# Shaping a minibinder against the ribonuclease P protein component

The target is the ribonuclease P protein component from the Terrabacteria group.

Target sequence: MLEKKNRLLKRKEFSYVFHRGKRFSTKLVVLNYTPTKLPQFRVGFSVSKKIGKAVIRNKVKRRMREIVRSLKNQINDQYNYVFVARAGIEVASYDEIKQSIVYCLEKCGLTKKEPN

Starting binder: GIKVTVSVKKEEEYLEVNIRARNNSRKLLEKLLEASLELYDKLVDEAEKKEGIEEFEFYFDIDAYIKGDILFIEFHIEPEEWILETIKKFIESL

Modelled complex:
């Protein structure tokens, strides 16, 4: 489970990332991100009602949360993130969603550099 | 019946409400899971009406799942009176 310290739990933190952040879109997700002074990243997820009924949206949100948890040690800690689900995500596989999230992070330079 | 425990942790700018509902009927727990997610939708809809803003501007978080014979529901909410009252009524309906 994604730890509480890595979750955007405050309305103003979520809103700041969404409105002030840089934006990158893929087929399945939209990434918003902005610098943070916190010691580690925080992430939020938005799954609108157009994606499906409540159970479907909960499934999508939990999958996205688990994917980010699995990538925790690879994600740049100097930013906060909001991932927005796009239509089609409700029928995408776990791996397809993960590839989309990883692609966002890589294309925006949001992965950690590995020491040699 | 259903054995329900509730814990509330107050943080500076939000409340964490944890609900655990235990029952041997998987079907009942699934109905309650769905009800908790519909409650979340209701809170988002009411926030949108009050603020005139789409749901991503007003942020509640819910994490709800069944593990074994226990339904776990975790809310992270702003401590607004109308939100607290809505969640209280939901808990009382369990």
């Amino acid at each position: 489970m994604l730890e509480k310290k890595n979750r955007l739990l405050k309305r103003k933190e979520f809103s700041y990332v969404f409105h002030r952040g840089k934006r990158f879109s893929t087929k399945l997700v939209v990434l918003n991100y902005t610098p943070t002074k916190l010691p580690q990243f925080r992430v939020g997820f938005s799954v609108s009602k157009k994606i499906g009924k409540a159970v479907i949206r909960n499934k999508v949100k939990r999958r996205m949360r688990e994917i980010v948890r699995s990538l925790k040690n690879q994600i740049n800690d100097q930013y906060n993130y909001v991932f927005v689900a796009r239509a089609g995500i409700e029928v995408a596989s776990y791996d397809e969603i993960k590839q989309s999230i990883v692609y966002c992070l890589e294309k925006c330079g949001l992965t950690k550099k590995e020491p040699n | 019946g259903i054995k329900v425990t509730v814990s509330v942790k107050k943080e500076e700018e939000y409340l964490e409400v944890n609900i655990r509902a235990r029952n041997n009927s998987r079907k009942l727990l699934e109905k309650l899971l769905e009800a908790s997610l519909e409650l979340y939708d209701k809170l988002v809809d009411e926030a949108e009406k009050k603020e005139g803003i789409e749901e991503f501007e007003f942020y509640f978080d819910i994490d709800a799942y069944i593990k074994g014979d226990i339904l776990f529901i975790e809310f992270h909410i702003e401590p607004e009176e109308w939100i607290l009252e809505t969640i209280k009524k939901f808990i009382e309906s369990l």

No experiment stands behind these structures or outcomes; all are computed predictions.

## The sheet and its loops

The first variant carries His76Asp, on the binder's fourth strand, where histidine rests against target Leu9. True or false: compared with the parent, here the starting binder, this changes predicted binding very little.

Prediction: True. Aspartate keeps the Leu9 contact and forms a salt bridge with target Lys4, while binder Glu74 switches from target Arg7 to Lys4. The charges may simply be trading partners.

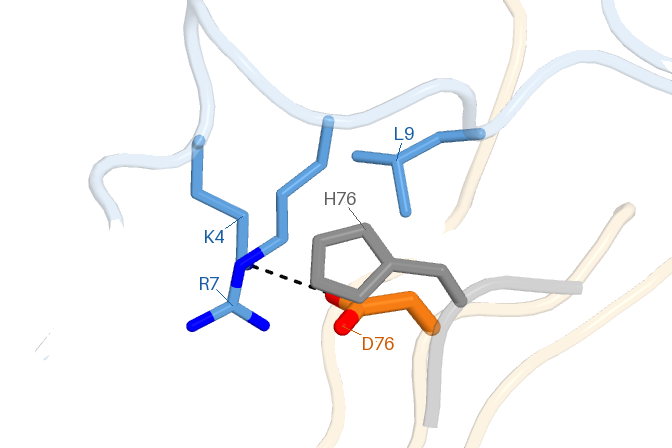
His76Asp with target Lys4, Arg7 and Leu9; in the close-ups, old side chains are gray, new ones orange and target residues blue. In every panel, a dashed line is a polar contact in that particular model; the text counts only contacts that most of the models share.

Phe56Gln replaces a binder loop residue with no lasting target contact. Does this variant bind more tightly or more loosely than the parent?

Prediction: Neither; about as well. Glutamine reaches target Phe18, but a polar side chain probably gains little from that aromatic ring.

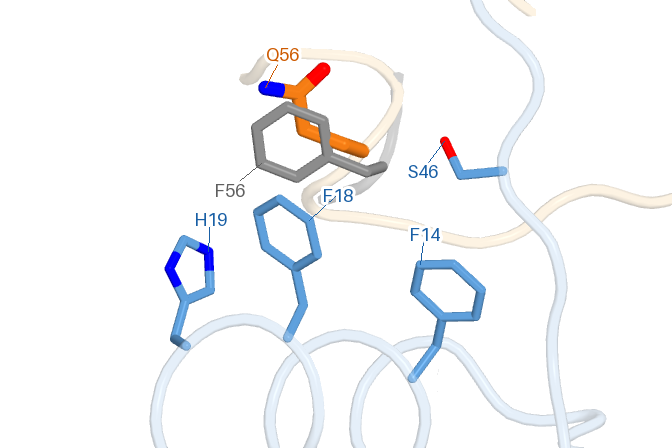
Phe56Gln with target Phe14, Phe18, His19 and Ser46.

In Glu13Asp/Asp45Val, the binder's loop glutamate starts against target Lys10, and its helix aspartate pairs with target Lys49. Beneficial, detrimental or neutral?

Prediction: Neutral. Asp13 only grazes Lys10, Val45 gives up the salt bridge, and binder Glu34 leaves target Val55. These contacts seem dispensable, perhaps because water competes for exposed charges.

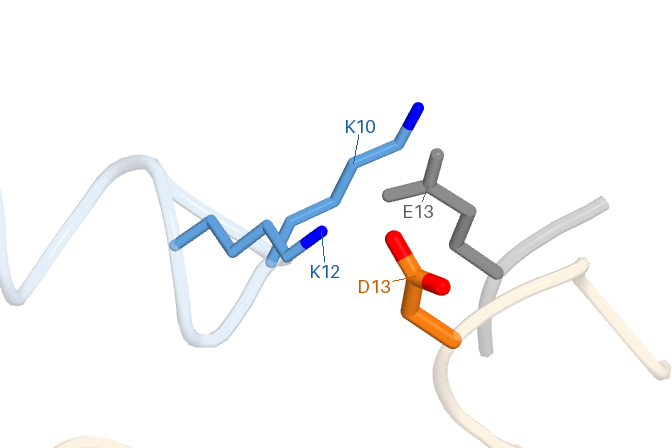
Glu13Asp with target Lys10 and Lys12.

Glu57Trp/Tyr59Met changes a binder loop where Glu57 has no steady partner and Tyr59 lies against target Arg11 and Phe14. How would you describe the impact?

Prediction: Negligible, most likely. Tryptophan meets target Ser46, Ser48 and Lys49, while methionine retains only Arg11. A gain may offset a loss, or neither may matter much.

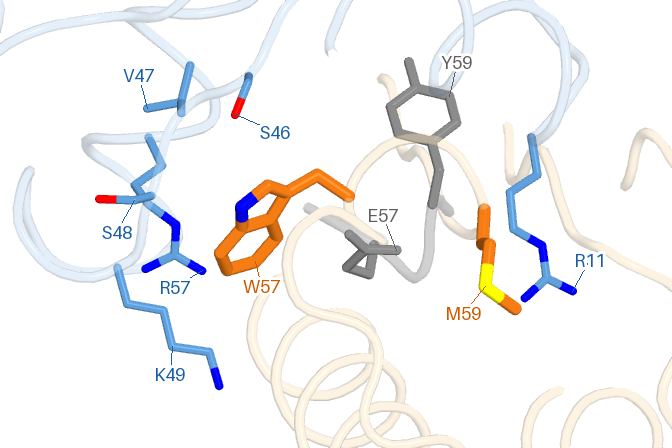
Glu57Trp/Tyr59Met with target Arg11, Ser46, Val47, Ser48, Lys49 and Arg57.

Phe58Glu/Tyr59Met replaces neighboring binder rings that lean on target Arg11, with Tyr59 also touching Phe14. True or false: predicted binding hardly changes.

Prediction: True. Glu58 contacts target Arg11, Phe14 and Ser15, and Met59 stays on Arg11. Neither ring appears essential, although glutamate's attraction to arginine could mask a loss.

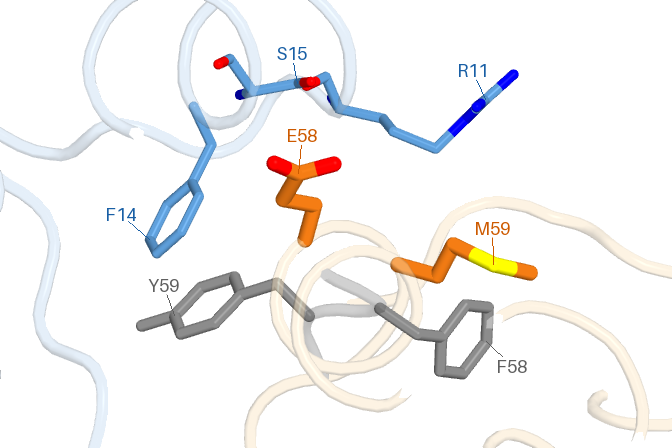
Phe58Glu/Tyr59Met with target Arg11, Phe14 and Ser15.

Asp63Tyr sits on the binder's third strand, where aspartate bridges to target Arg62 and Arg65. Would you expect tighter or looser binding?

Prediction: Looser. The variant has no reliable modelled placement, so its contacts cannot be read. Putting a bulky neutral ring in place of the arginines' charged partner plausibly removes an anchor.

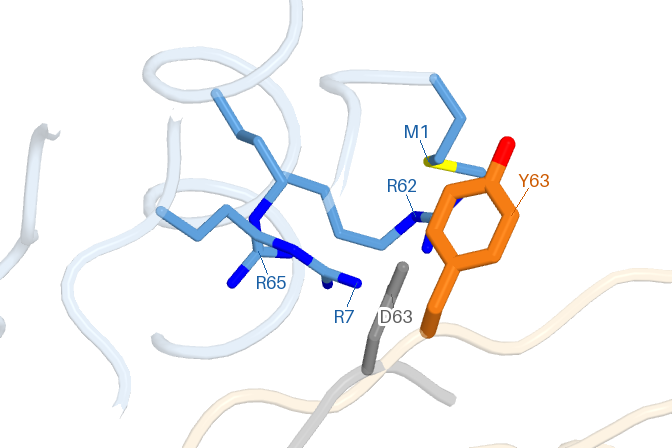
Asp63Tyr laid onto the parent's pose, with target Met1, Arg7, Arg62 and Arg65.

In Tyr14Asp/Phe58His, the binder's second-strand tyrosine starts against target Leu9, and its loop phenylalanine against target Arg11. Which label fits: beneficial, detrimental or neutral?

Prediction: Beneficial, and this variant becomes the parent. Asp14 only brushes Leu9, while His58 nestles against target Phe14, Phe18 and Ser46, hydrogen bonding to the serine. Binder Glu57 also pairs with target Arg57. A polar ring may suit this mixed patch, and added negative charge may suit the basic target, but neither replacement is tested alone.

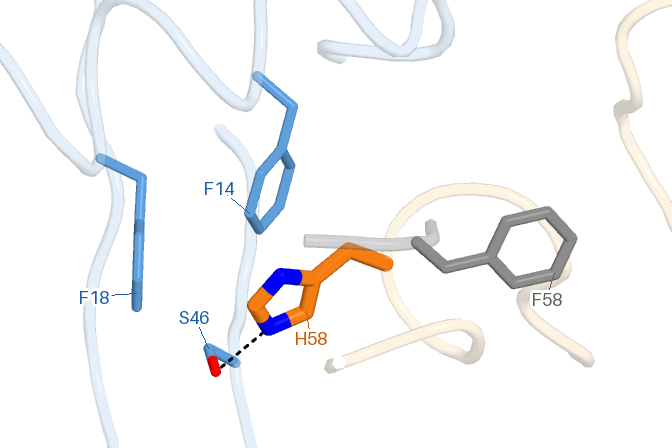
Phe58His with target Phe14, Phe18 and Ser46.

## The first helix and nearby loops

Tyr40Asp replaces a residue in the binder's first helix that makes no persistent target contact. What impact do you expect?

Prediction: Negative, most likely. Aspartate scarcely reaches target Lys61, and the binder shifts: His58 leaves target Phe18, and binder Glu57 loses target Arg57. Tyrosine may support the binder's own structure, and aspartate is generally a poor helix former.

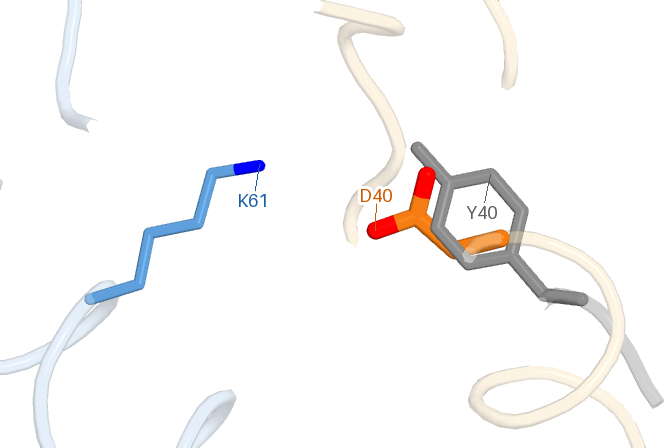
Tyr40Asp with target Lys61.

Glu57Asp/Glu80Asn changes binder loop residues that form salt bridges with target Arg57 and Arg11, respectively. True or false: predicted binding stays much the same.

Prediction: False; it improves, and this variant is the new parent. Those bridges disappear, and Asp57 only skims target Val47 and Lys61, but binder Glu55 gains a hydrogen bond to target His19. The loop may settle more comfortably, though the credit cannot be divided between the replacements.

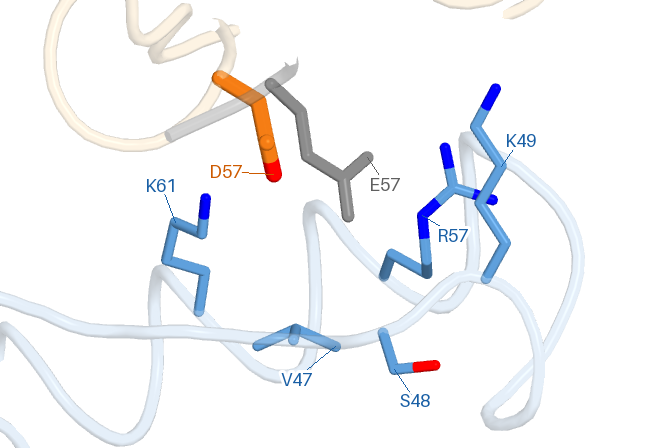
Glu57Asp with target Val47, Ser48, Lys49, Arg57 and Lys61.

Asp41Glu lengthens a side chain on the binder's first helix that pairs with target Arg57. Tighter or looser than the parent?

Prediction: Looser. Glutamate keeps the bridge, touches target Ala54 and hydrogen bonds to its backbone. These contacts do not explain the decline; perhaps the longer chain costs more to hold still.

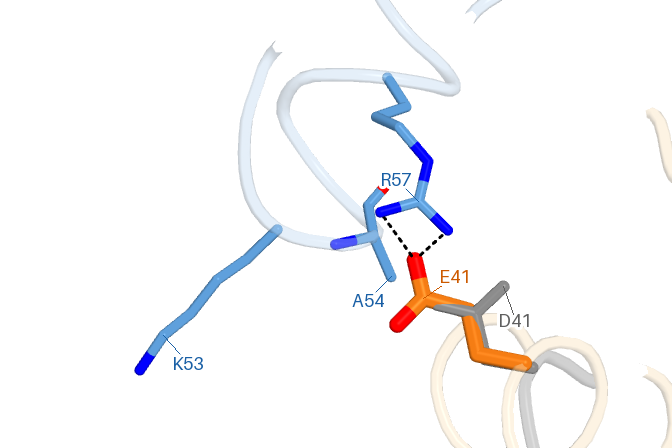
Asp41Glu with target Lys53, Ala54 and Arg57.

## The strands and helices

Ile77Leu changes a residue on the binder's fourth strand with no regular target partner. Choose a label: beneficial, detrimental or neutral.

Prediction: Beneficial, so this variant becomes the parent. Leucine also stays clear of the target, and binder Glu11 loses a bridge to target Lys4. The contacts offer no explanation, though better packing inside the binder is possible.

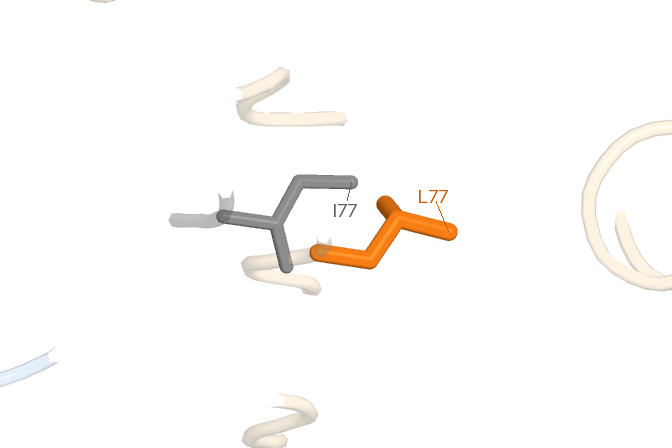
Ile77Leu, with no target residue close enough to draw.

Lys67Glu reverses a charge on the binder's third strand, where lysine has no sustained target contact. How would you describe the effect?

Prediction: Negligible, most likely. Glutamate finds no partner either, and binder Glu78 loses its bridge to target Arg11. Extra negative charge at this distance seems to offer little.

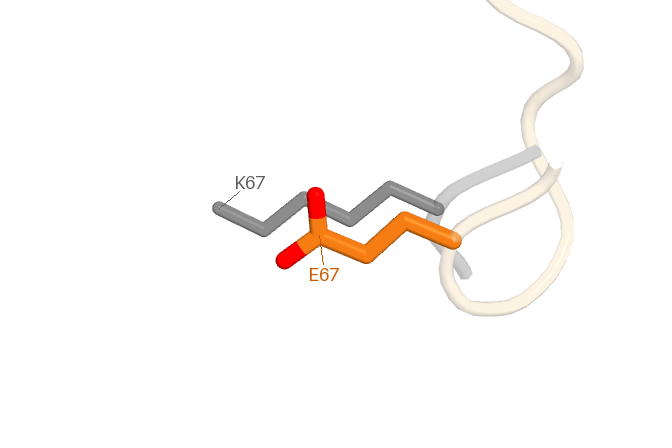
Lys67Glu, with no target residue near enough to show.

In Leu37Phe/Asp61Tyr, the binder's helix leucine starts against target Ala54, Val55 and Asn58. Its strand aspartate touches target Leu9 and bridges to Lys61 and Arg65. True or false: predicted binding changes very little.

Prediction: False; it deteriorates sharply. Phe37 keeps leucine's partners, but Tyr61 merely lies against Arg65, without the salt bridges. Lost charge pairing is a likely cause, echoing Asp63Tyr, although crowding by phenylalanine cannot be excluded.

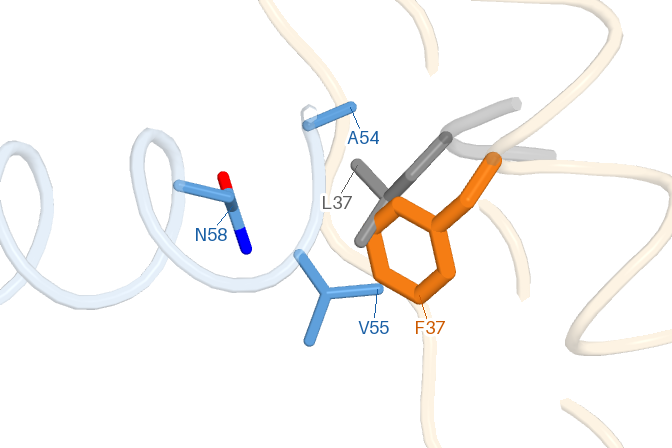
Leu37Phe with target Ala54, Val55 and Asn58.

Thr86Val removes a hydroxyl from the binder's second helix, at a position with no stable target contact. Does the variant bind more tightly or more loosely?

Prediction: More loosely. Valine makes no steady contact either, yet binder Glu12 and Glu78 lose their bridges to target Lys10 and Arg11. The effect appears indirect, and its cause is unclear.

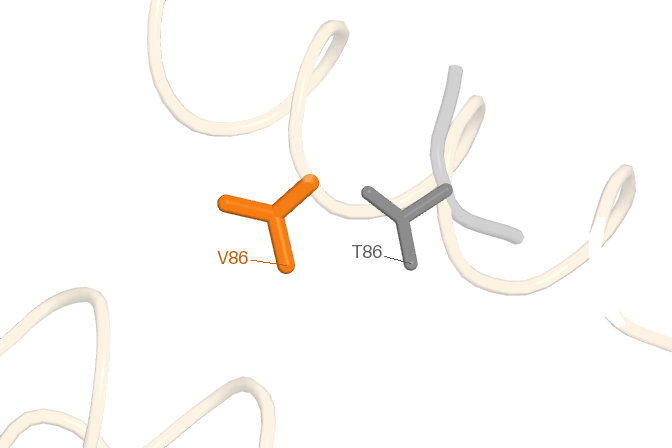
Thr86Val, with no target residue within drawing range.

Lys27Glu/Glu55Asp changes a binder helix lysine that lacks a target partner and a loop glutamate that touches target Phe18 and hydrogen bonds to His19. Beneficial, detrimental or neutral?

Prediction: Detrimental. Neither new residue holds on to the target, and binder Tyr59 loses its hydrogen bond to target Arg11. Aspartate is probably too short to reach His19, though Lys27Glu may contribute.

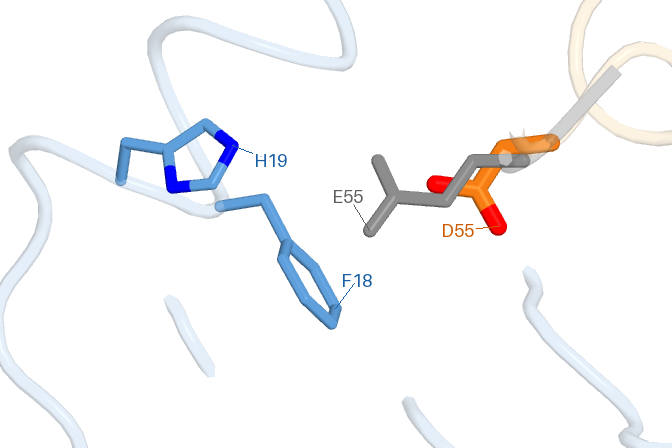
Glu55Asp with target Phe18 and His19.

Ile62Val trims a residue on the binder's third strand that only grazes target Asn58. What is the impact?

Prediction: Negligible, most likely. Valine grazes Asn58 too, while binder Glu78 loses its bridge to target Arg11. Either branched side chain seems to suit the strand.

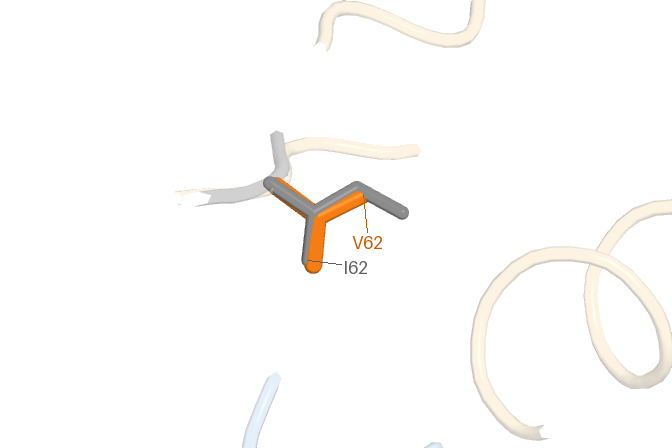
Ile62Val, with no target residue close enough to draw.

Leu33Met/Ile62Val combines that trim beside target Asn58 with a replacement in the binder's first helix, where leucine has no lasting target contact. True or false: predicted binding is little changed.

Prediction: True. Met33 stays off the target, Val62 still brushes Asn58, and the binder's Glu78 bridge is again absent. Since Ile62Val alone is neutral, methionine appears tolerated too.

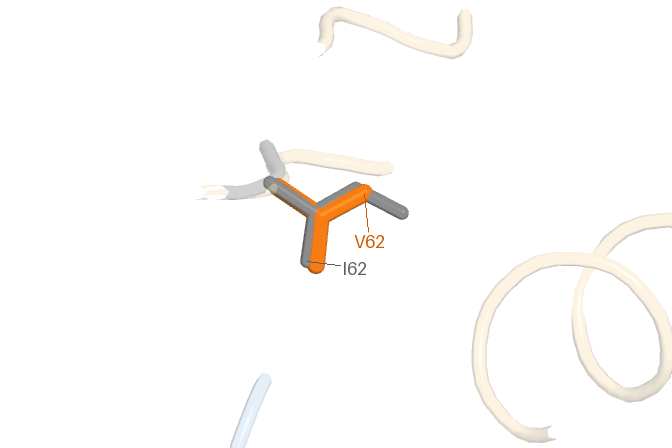
Ile62Val in the double variant, with no target residue near enough to show.

## The whole interface

The best design carries Tyr14Asp/Glu57Asp/Phe58His/Ile77Leu/Glu80Asn. It is predicted to bind far better than the starting binder, with a confidently modelled interface.

Final binder: GIKVTVSVKKEEEDLEVNIRARNNSRKLLEKLLEASLELYDKLVDEAEKKEGIEEFDHYFDIDAYIKGDILFIEFHLEPNEWILETIKKFIESL

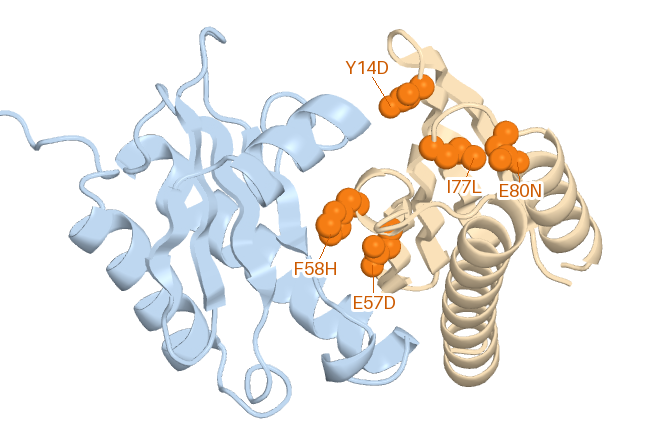
The final complex, with the target pale blue, the binder pale orange and side chains that differ from the start as orange spheres.

The predictions favor short acidic side chains facing the target's basic helix: binder Asp61 with Lys61 and Arg65, Asp63 with Arg62 and Arg65, and Asp41 with Arg57. Alongside them, binder Ala64 makes a backbone hydrogen bond to target Asn58, and aliphatic Leu37 covers target Ala54, Val55 and Asn58.

In the binder's loop, the favored designs have a polar ring, His58, against target Phe14, Phe18 and Ser46, and a glutamate at 55 long enough to reach target His19. Binder positions 45, 59 and 76 appear more forgiving.

The predictions argue against tyrosine in place of binder Asp63 and probably Asp61, against lengthening Asp41, and probably against shortening Glu55. They also favor keeping Tyr40 and Thr86 and choosing leucine at 77, although none steadily touches the target. Negative charge is favored where it meets a well-placed partner, but adding it indiscriminately brings no dependable predicted gain.